# Fitting a minibinder to a polyketide cyclase

A tryptophan sits in a loop of the polyketide cyclase from Pseudomonas taetrolens, offering a broad ring to pack against and an NH for hydrogen bonding. Our binder is a 76-residue miniprotein. All structures and binding effects here are computed predictions; none has been measured.

Target: MSTEQTASAETHDLIISRVLNASRAALWQAWSEPERLREWWCPKPWTTEVLAFDLQPGGAFHTLMSGPDGQTSDNPGSFLHVIPQSCLVVTSMLTAGWRPATPWLGFTAIITMTDEGTGCRYDVKVMHPDDATRERHEKMGFFEGWNCVIDQLEAFASKPR

Starting binder: SEEEEAIRRAAALFPDNPAAREEAEELLSSKNPKKRERAREAAEVFAEAMENGENPSESDRNFFFLSVLDALERQR

In silico complex, binder last:
């Protein structure tokens, strides 16, 4: 009822809209402090190390994810837009200082947070350079993975500090 | 067979990491049908990319594992 998911071949987007049982301020804090972000950012039992986190337009957003058998995924990227408690735009297509990147699975994500009832409407729009990349992302479990991470975020942000 | 082909594709993703290859093969043989199906689809995505001349990095190929974890149903 409070969850909507959409895939669009026309605009090359994957979209999730959910009402989370956490305040807008708590969700923002979970995003804006790297020591908190590392607790929910990737599906467990994988872990996240935040290698660079400069929360401003053009600032680094660089994570290293590690799996239980020594697998690693190095994910450089940057923030494009930051409005506290309201909007974040992150991308894998640029790194710090607006440097172009050529990731294999390139995307730009717009995340918005809006008060709704006693909780927060958490909207995610993930945009891709072409429909082939969007389809690839969906086939690799975009909705399942992002919803898993959003579940972890909600659980983390709903706890007293 | 399709299972054998999927296993060969997964092995090709992790040439220098035997533990990762073994884990990928286990996911492709998982008793959980959603994990098995996602692992097959992920292996196919990478195989098609490489057939098209793309060169996903080791980091990108490791998204195979995240893709299968991402196949878990939503928690209540």
């Amino acid at each position: 009822m409070s969850t909507e998911q959409t895939a669009s071949a026309e605009t090359h987007d994957l979209i999730i809209s959910r009402v989370l049982n956490a305040s807008r301020a708590a969700l923002w804090q979970a995003w804006s402090e790297p020591e908190r972000l590392r607790e929910w950012w990737c599906p467990k039992p994988w872990t996240t190390e935040v290698l660079a986190f400069d929360l401003q337009p053009g600032g680094a957003f660089h994570t290293l994810m590690s799996g239980p058998d020594g697998q690693t995924s190095d994910n450089p990227g940057s923030f494009l837009h930051v409005i506290p408690q309201s909007c974040l735009v992150v991308t894998s297509m640029l790194t710090a200082g607006w440097r172009p990147a050529t990731p294999w699975l390139g995307f730009t994500a717009i995340i918005t947070m809006t008060d709704e009832g006693t909780g927060c409407r958490y909207d995610v729009k993930v945009m891709h350079p072409d429909d082939a990349t969007r389809e690839r992302h969906e086939k690799m479990g975009f909705f399942e993975g992002w919803n898993c991470v959003i579940d972890q975020l909600e659980a983390f942000a709903s706890k007293p500090r | 067979s399709e299972e054998e082909e999927a296993i060969r594709r997964a092995a090709a993703l992790f040439p220098d990491n035997p533990a990762a290859r073994e884990e990928a093969e286990e996911l492709l043989s998982s008793k959980n049908p959603k994990k098995r199906e996602r692992a097959r689809e992920a292996a196919e995505v990478f195989a098609e990319a490489m057939e098209n001349g793309e060169n996903p990095s080791e980091s990108d190929r490791n998204f195979f594992f995240l893709s299968v974890l991402d196949a878990l149903e939503r928690q209540r």

That tryptophan is the target's Trp104. Each variant mutates the running best binder, and its mutations carry forward only if it takes the lead.

## Val45Tyr, Pro56Met and Ala71Arg

The binder's Val45, in helix 3, packs against target Trp104, Arg136, Lys139 and Met140. Its loop residue Pro56 also meets Trp104, while Ala71, in helix 4, grazes target Glu144. What happens when all three grow?

Prediction: Affinity is expected to fall sharply. No reliable pose emerges, so crowding is only a guess.

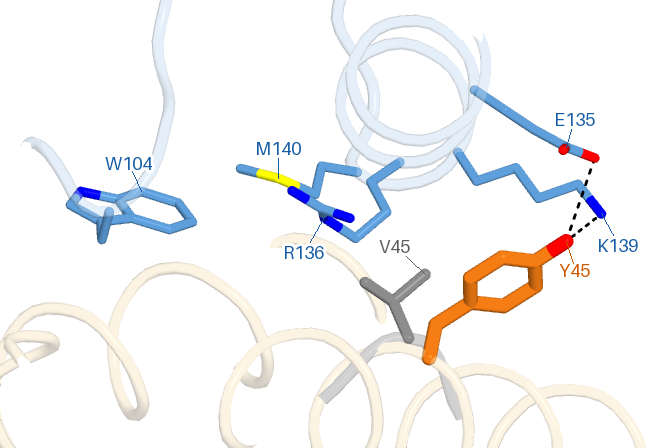
Val45Tyr near target Trp104, Arg136 and Met140, with the old side chain gray, the new orange and target residues blue. Throughout, dashed lines are the polar contacts of just the one model drawn; the text goes by what most predictions agree on, which may be fewer bonds.

## Glu23Tyr and Ser67Thr

In binder helix 2, Glu23 hydrogen-bonds to target Gln71 but lies near the like-charged Asp69. In helix 4, Ser67 bonds to the target's Met140 backbone. How do a ring and an extra methyl fare?

Prediction: The pair is expected to reduce affinity. Tyr23 only brushes Gln71, and Thr67 packs on target Trp46 instead. Losing both hydrogen bonds may outweigh removing the repulsion.

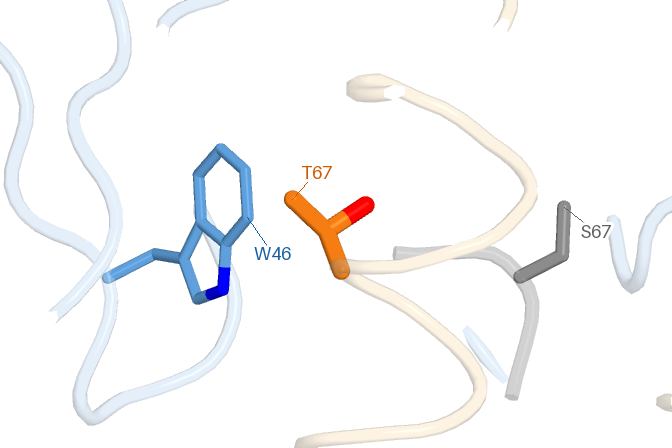
Ser67Thr beside target Trp46, with the old binder overlaid on the new pose.

## Glu41Asp and Phe63His

Binder Glu41, in helix 3, grazes target Lys139; Phe63, in helix 4, grazes target Ser73, Asn75 and Met140. Do such light contacts matter?

Prediction: A large reduction in affinity is expected. Asp41 packs on Lys139 and His63 on target Met65, which leaves the loss unexplained.

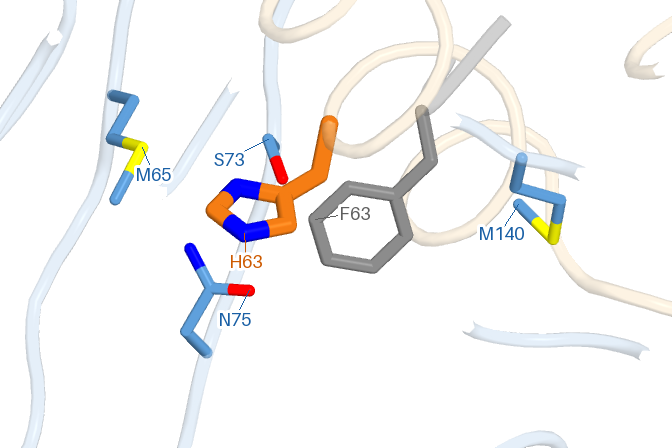
Phe63His with target Met65, Ser73, Asn75 and Met140.

## Val45Glu and Glu54Trp

Binder Val45 lies between target Trp104 and Met140, while Glu54, in the following loop, hydrogen-bonds to Trp104 and forms a salt bridge with target Arg136. What if the acid moves to 45 and a ring takes 54?

Prediction: This is expected to reduce affinity greatly. Trp54 packs on Trp104, Arg136 and Met140, but the salt bridge disappears, and binder residues 45, 46 and 49 all leave Trp104. A charge probably suits that nonpolar cluster poorly.

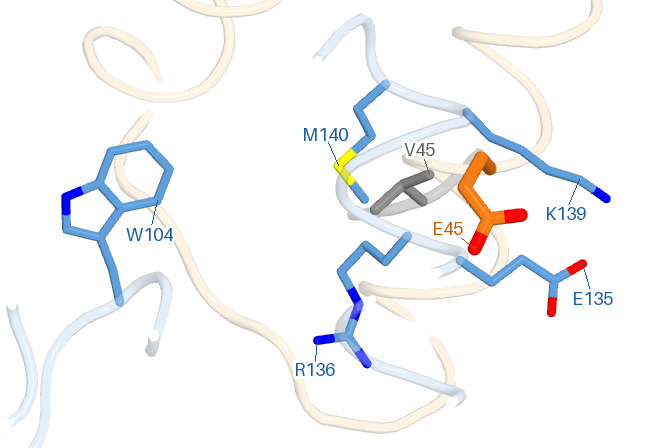
Val45Glu among target Trp104, Arg136, Lys139 and Met140.

## Leu66Phe, Val68Asn and Gln75Leu

Along binder helix 4, Leu66 packs on target Trp46, while Val68 and Gln75 make no lasting contact. What do a ring, an amide and a leucine do here?

Prediction: Together they are expected to enhance affinity, and become the running best. Phe66 reaches target Gln71 as well as Trp46. Asn68 hydrogen-bonds to the target's Met140 backbone, and Leu75 packs on target Glu144, Asn147 and Cys148. Engaging two idle positions plausibly helps, though no mutation is tested alone.

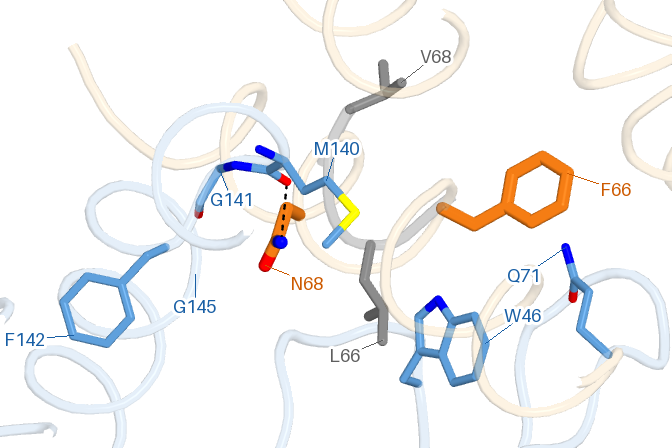
Val68Asn and Leu66Phe near target Trp46, Gln71 and Met140, with the old binder overlaid on the new pose.

## Glu54Asp, Asn62Glu and Arg74Leu

Binder Glu54 links target Trp104 and Arg136. In helix 4, Asn62 bonds to the target's Thr72 backbone, and Arg74 bonds to target Gln152 while packing on Lys44 and Cys148. Are these polar partners interchangeable with others?

Prediction: The changes are expected to reduce affinity. Asp54 keeps the salt bridge and Leu74 the packing, but the Thr72 and Gln152 bonds vanish. Glutamate, lacking asparagine's side-chain donor, may be part of the problem.

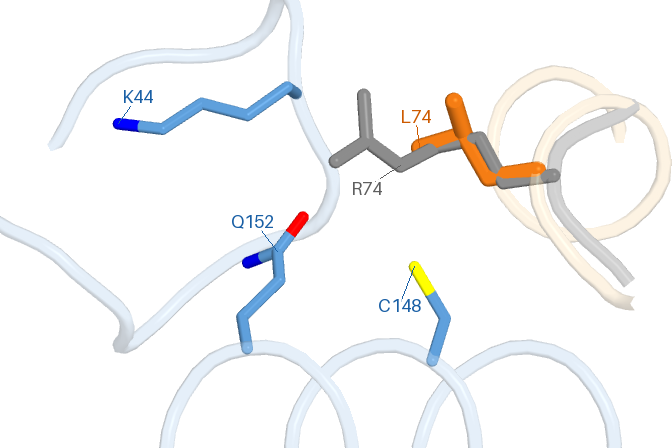
Arg74Leu with target Lys44, Cys148 and Gln152.

## Arg38Ala, Val45Thr and Leu75Met

In binder helix 3, Arg38 bonds to the target's Lys139 backbone and pairs with its Glu144. Val45 touches target Trp104, and Leu75 spans target Glu144, Asn147 and Cys148. What follows from replacing all three?

Prediction: Expect a steep drop in affinity. Ala38 loses steady contact, Thr45 leaves Trp104, and Met75 keeps only Glu144. Threonine has valine's shape, so its polarity may matter.

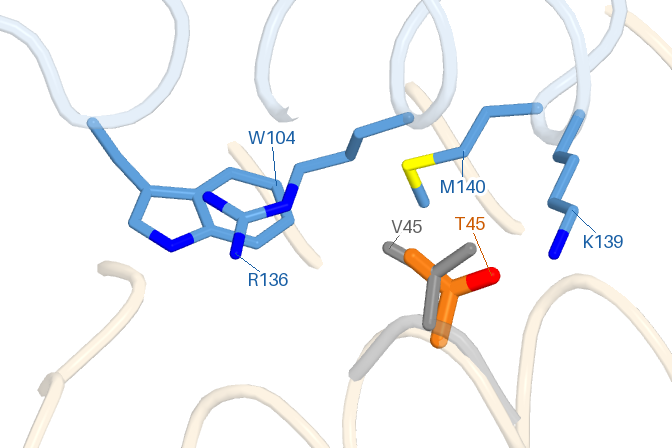
Val45Thr among target Trp104, Arg136, Lys139 and Met140.

## Glu54Met and Pro56Glu

Both binder loop residues touch target Trp104, and Glu54 also pairs with target Arg136. Can the acid shift two places along?

Prediction: Affinity is expected to be greatly reduced, and the model cannot place the binder with confidence. Removing the acid at 54 or proline's rigidity could be responsible.

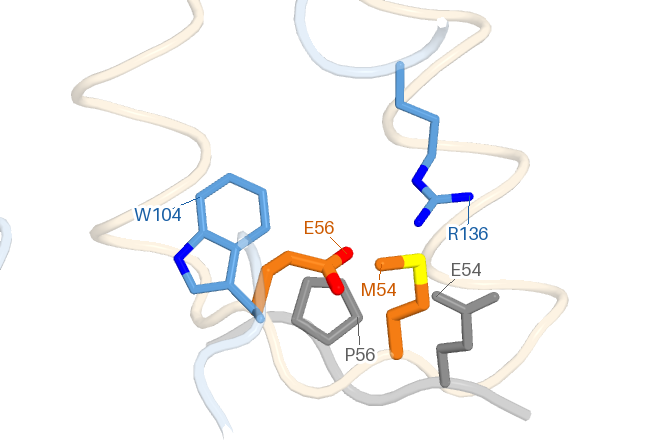
Glu54Met and Pro56Glu near target Trp104 and Arg136.

## Glu54Ile and Leu75Val

Binder Glu54 makes polar links to target Trp104 and Arg136; Leu75 covers target Glu144, Asn147 and Cys148. How would branched, nonpolar replacements do?

Prediction: They are expected to reduce affinity markedly. Ile54 packs on Trp104 but cannot form the salt bridge, and the shorter Val75 reaches only Glu144. Both losses probably contribute.

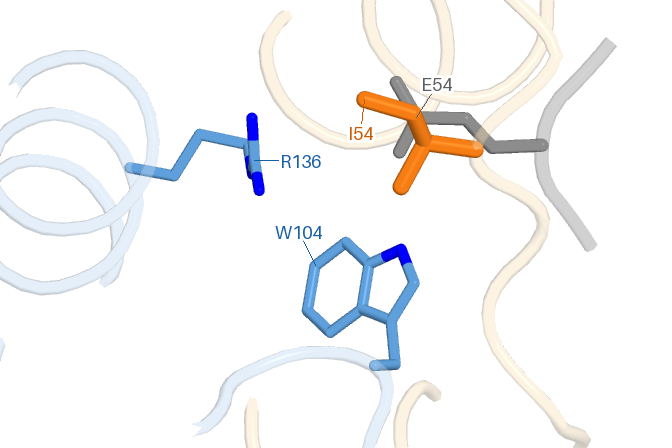
Glu54Ile beside target Trp104 and Arg136.

## Pro56Arg and Asn68Asp

Binder Pro56 rests on target Trp104, and Asn68 bonds to the target's Met140 backbone. What does a charge at each position bring?

Prediction: A major loss of affinity is expected, with no dependable pose. Aspartate cannot donate a hydrogen bond to a backbone carbonyl, and arginine may loosen the loop.

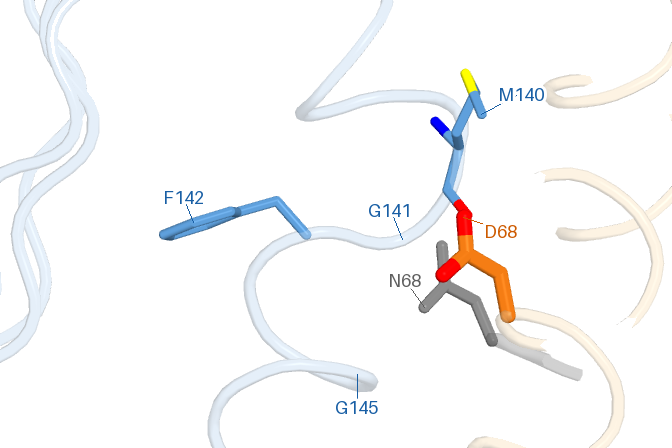
Asn68Asp near target Met140, Gly141, Phe142 and Gly145.

## Glu23Asn and Asn62Ser

Binder Glu23 still sits near the target's acidic Asp69, and Asn62 bonds to its Thr72 backbone. What if the first turns neutral and the second shrinks?

Prediction: On balance, this is expected to reduce affinity. Asn23 gains a hydrogen bond to Asp69, but Ser62 misses Thr72, and binder Ser59 loses its backbone bond to target Ser73. The hold on that strand seems to count for more.

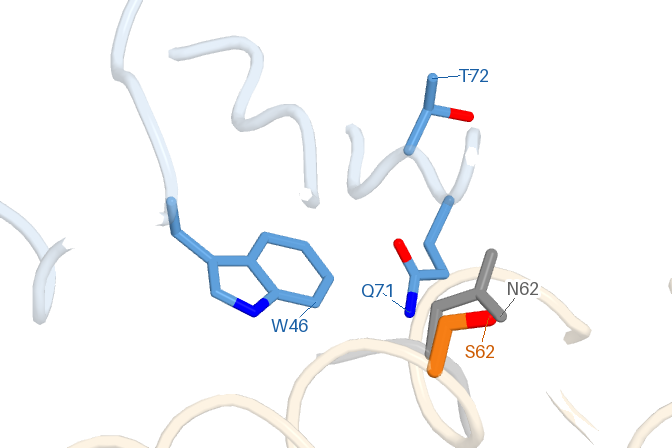
Asn62Ser with target Trp46, Gln71 and Thr72.

## Ala19Lys and Asp60Glu

Binder Ala19, in helix 2, grazes target Asp69; Asp60, in helix 4, packs on target Trp104. What does extra length do?

Prediction: Enhanced affinity is expected, making this the running best. Lys19 packs on Asp69, a suitable neighbour for a positive charge. Glu60 hydrogen-bonds to the backbone of target Trp104 and Leu105, probably thanks to its added reach. Either mutation could drive the gain.

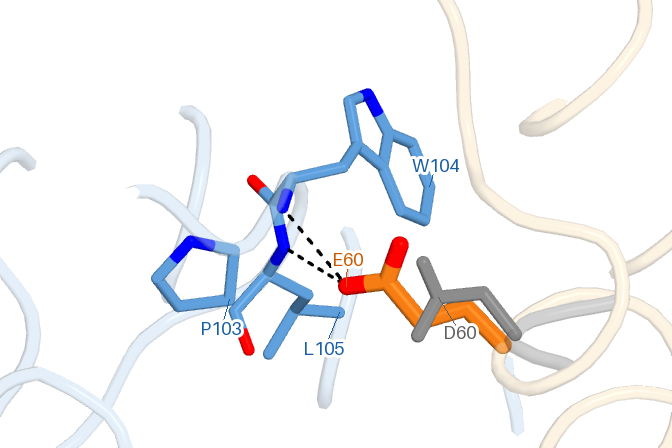
Asp60Glu beside target Pro103, Trp104 and Leu105.

## Arg38Phe and Leu72Gly

In the running best, binder Arg38 now only packs on target Met140 and Gly141. Leu72, in helix 4, grazes target Glu144. How do a ring and a glycine compare?

Prediction: The variant is expected to reduce affinity substantially. Phe38 keeps the packing, but Gly72 has no steady contact and binder Leu75 leaves Glu144. Glycine may destabilize the helix.

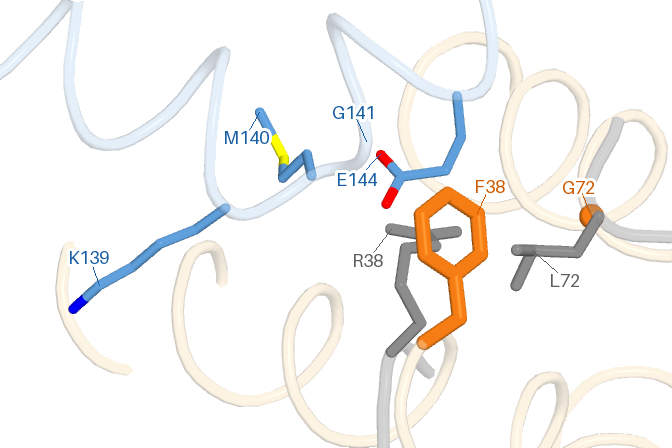
Arg38Phe and Leu72Gly near target Met140, Gly141 and Glu144.

## Phe46Met and Asn62His

Binder Phe46, in helix 3, packs on target Trp104 and Met140, while Asn62 holds the target's Thr72 backbone. Can methionine and histidine do these jobs?

Prediction: Affinity is expected to drop heavily. Met46 keeps both partners, but His62 loses the Thr72 bond, as glutamate and serine did, and binder Val45 leaves Trp104. Asparagine's geometry appears hard to imitate.

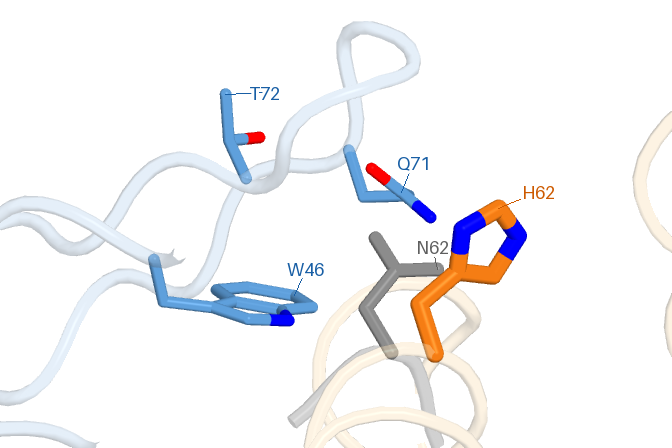
Asn62His with target Trp46, Gln71 and Thr72.

## Glu41Arg, Val45His and Arg74Tyr

Binder Glu41 skims target Lys139, Val45 nestles against target Trp104 and Met140, and Arg74 bonds to target Gln152. What comes of an arginine and two rings?

Prediction: They are expected to reduce affinity severely, and no trustworthy pose results. Arg41 might repel Lys139, and His45 might crowd its neighbours.

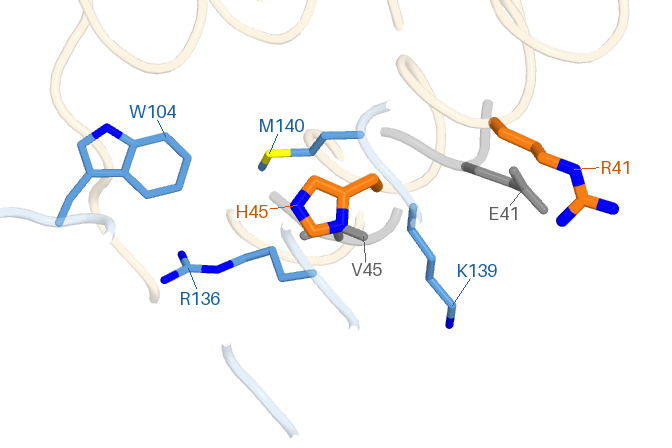
Val45His and Glu41Arg near target Trp104, Arg136, Lys139 and Met140.

## Arg38Leu and Arg74Gln

Binder Arg38 packs on target Met140 and Gly141; Arg74 touches target Lys44, Cys148 and Gln152. What happens when both lose their charge?

Prediction: The pair is expected to enhance affinity and becomes the running best. Leu38 keeps Met140, Gln74 keeps Cys148, and binder Leu75 picks up target Asn147. The contacts hardly explain the gain, though shedding positive charge near target Lys139 and Lys44 may help.

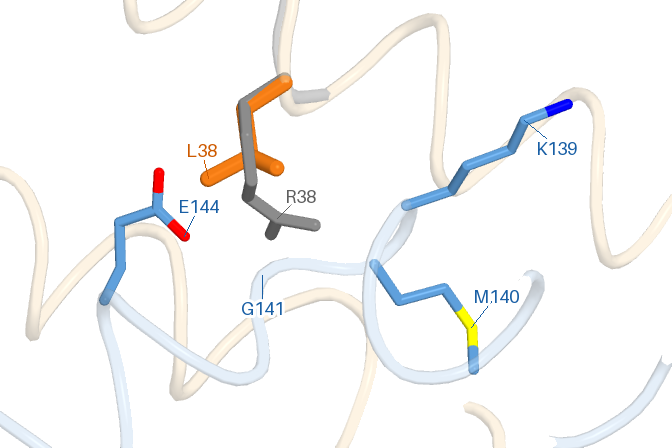
Arg38Leu with target Lys139, Met140, Gly141 and Glu144.

## What this target wants

The overall best carries Ala19Lys, Arg38Leu, Asp60Glu, Leu66Phe, Val68Asn, Arg74Gln and Gln75Leu. Its modelled interface is confident, and its predicted affinity far exceeds that of the starting binder.

Final binder: SEEEEAIRRAAALFPDNPKAREEAEELLSSKNPKKRELAREAAEVFAEAMENGENPSESERNFFFFSNLDALEQLR

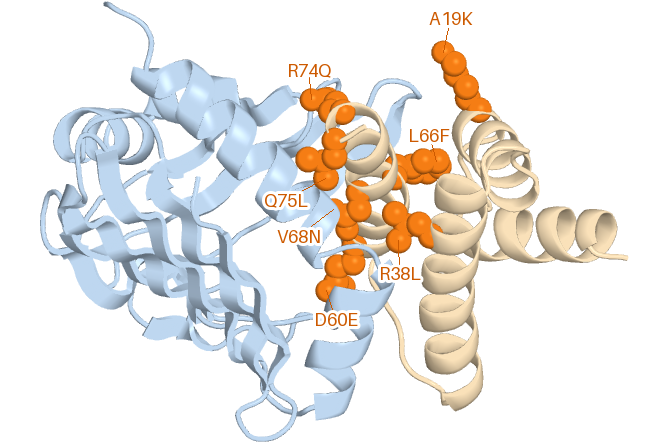
The final complex, with the target pale blue, the binder pale orange and mutated side chains as orange spheres.

Although mutations were always tested in groups, the predictions favor a nonpolar cluster around target Trp104: binder Val45, Phe46, Ala49 and Pro56, with Leu38 joining the first two on target Met140. They also favor binder Phe63 and Phe66 against target Trp46, and Leu75 across the target helix bearing Cys148.

Among polar contacts, they favor an acid at binder position 54, preferably glutamate, facing target Arg136. Binder Glu60, Asn62 and Asn68 bond to the target backbone at Trp104, Thr72 and Met140, respectively. At the edges, binder Lys19 and Gln74 accompany predicted gains.

The predictions argue against bulky or polar side chains at binder position 45, replacing Pro56 or Asn62, removing the acid at 54, and putting glycine in helix 4.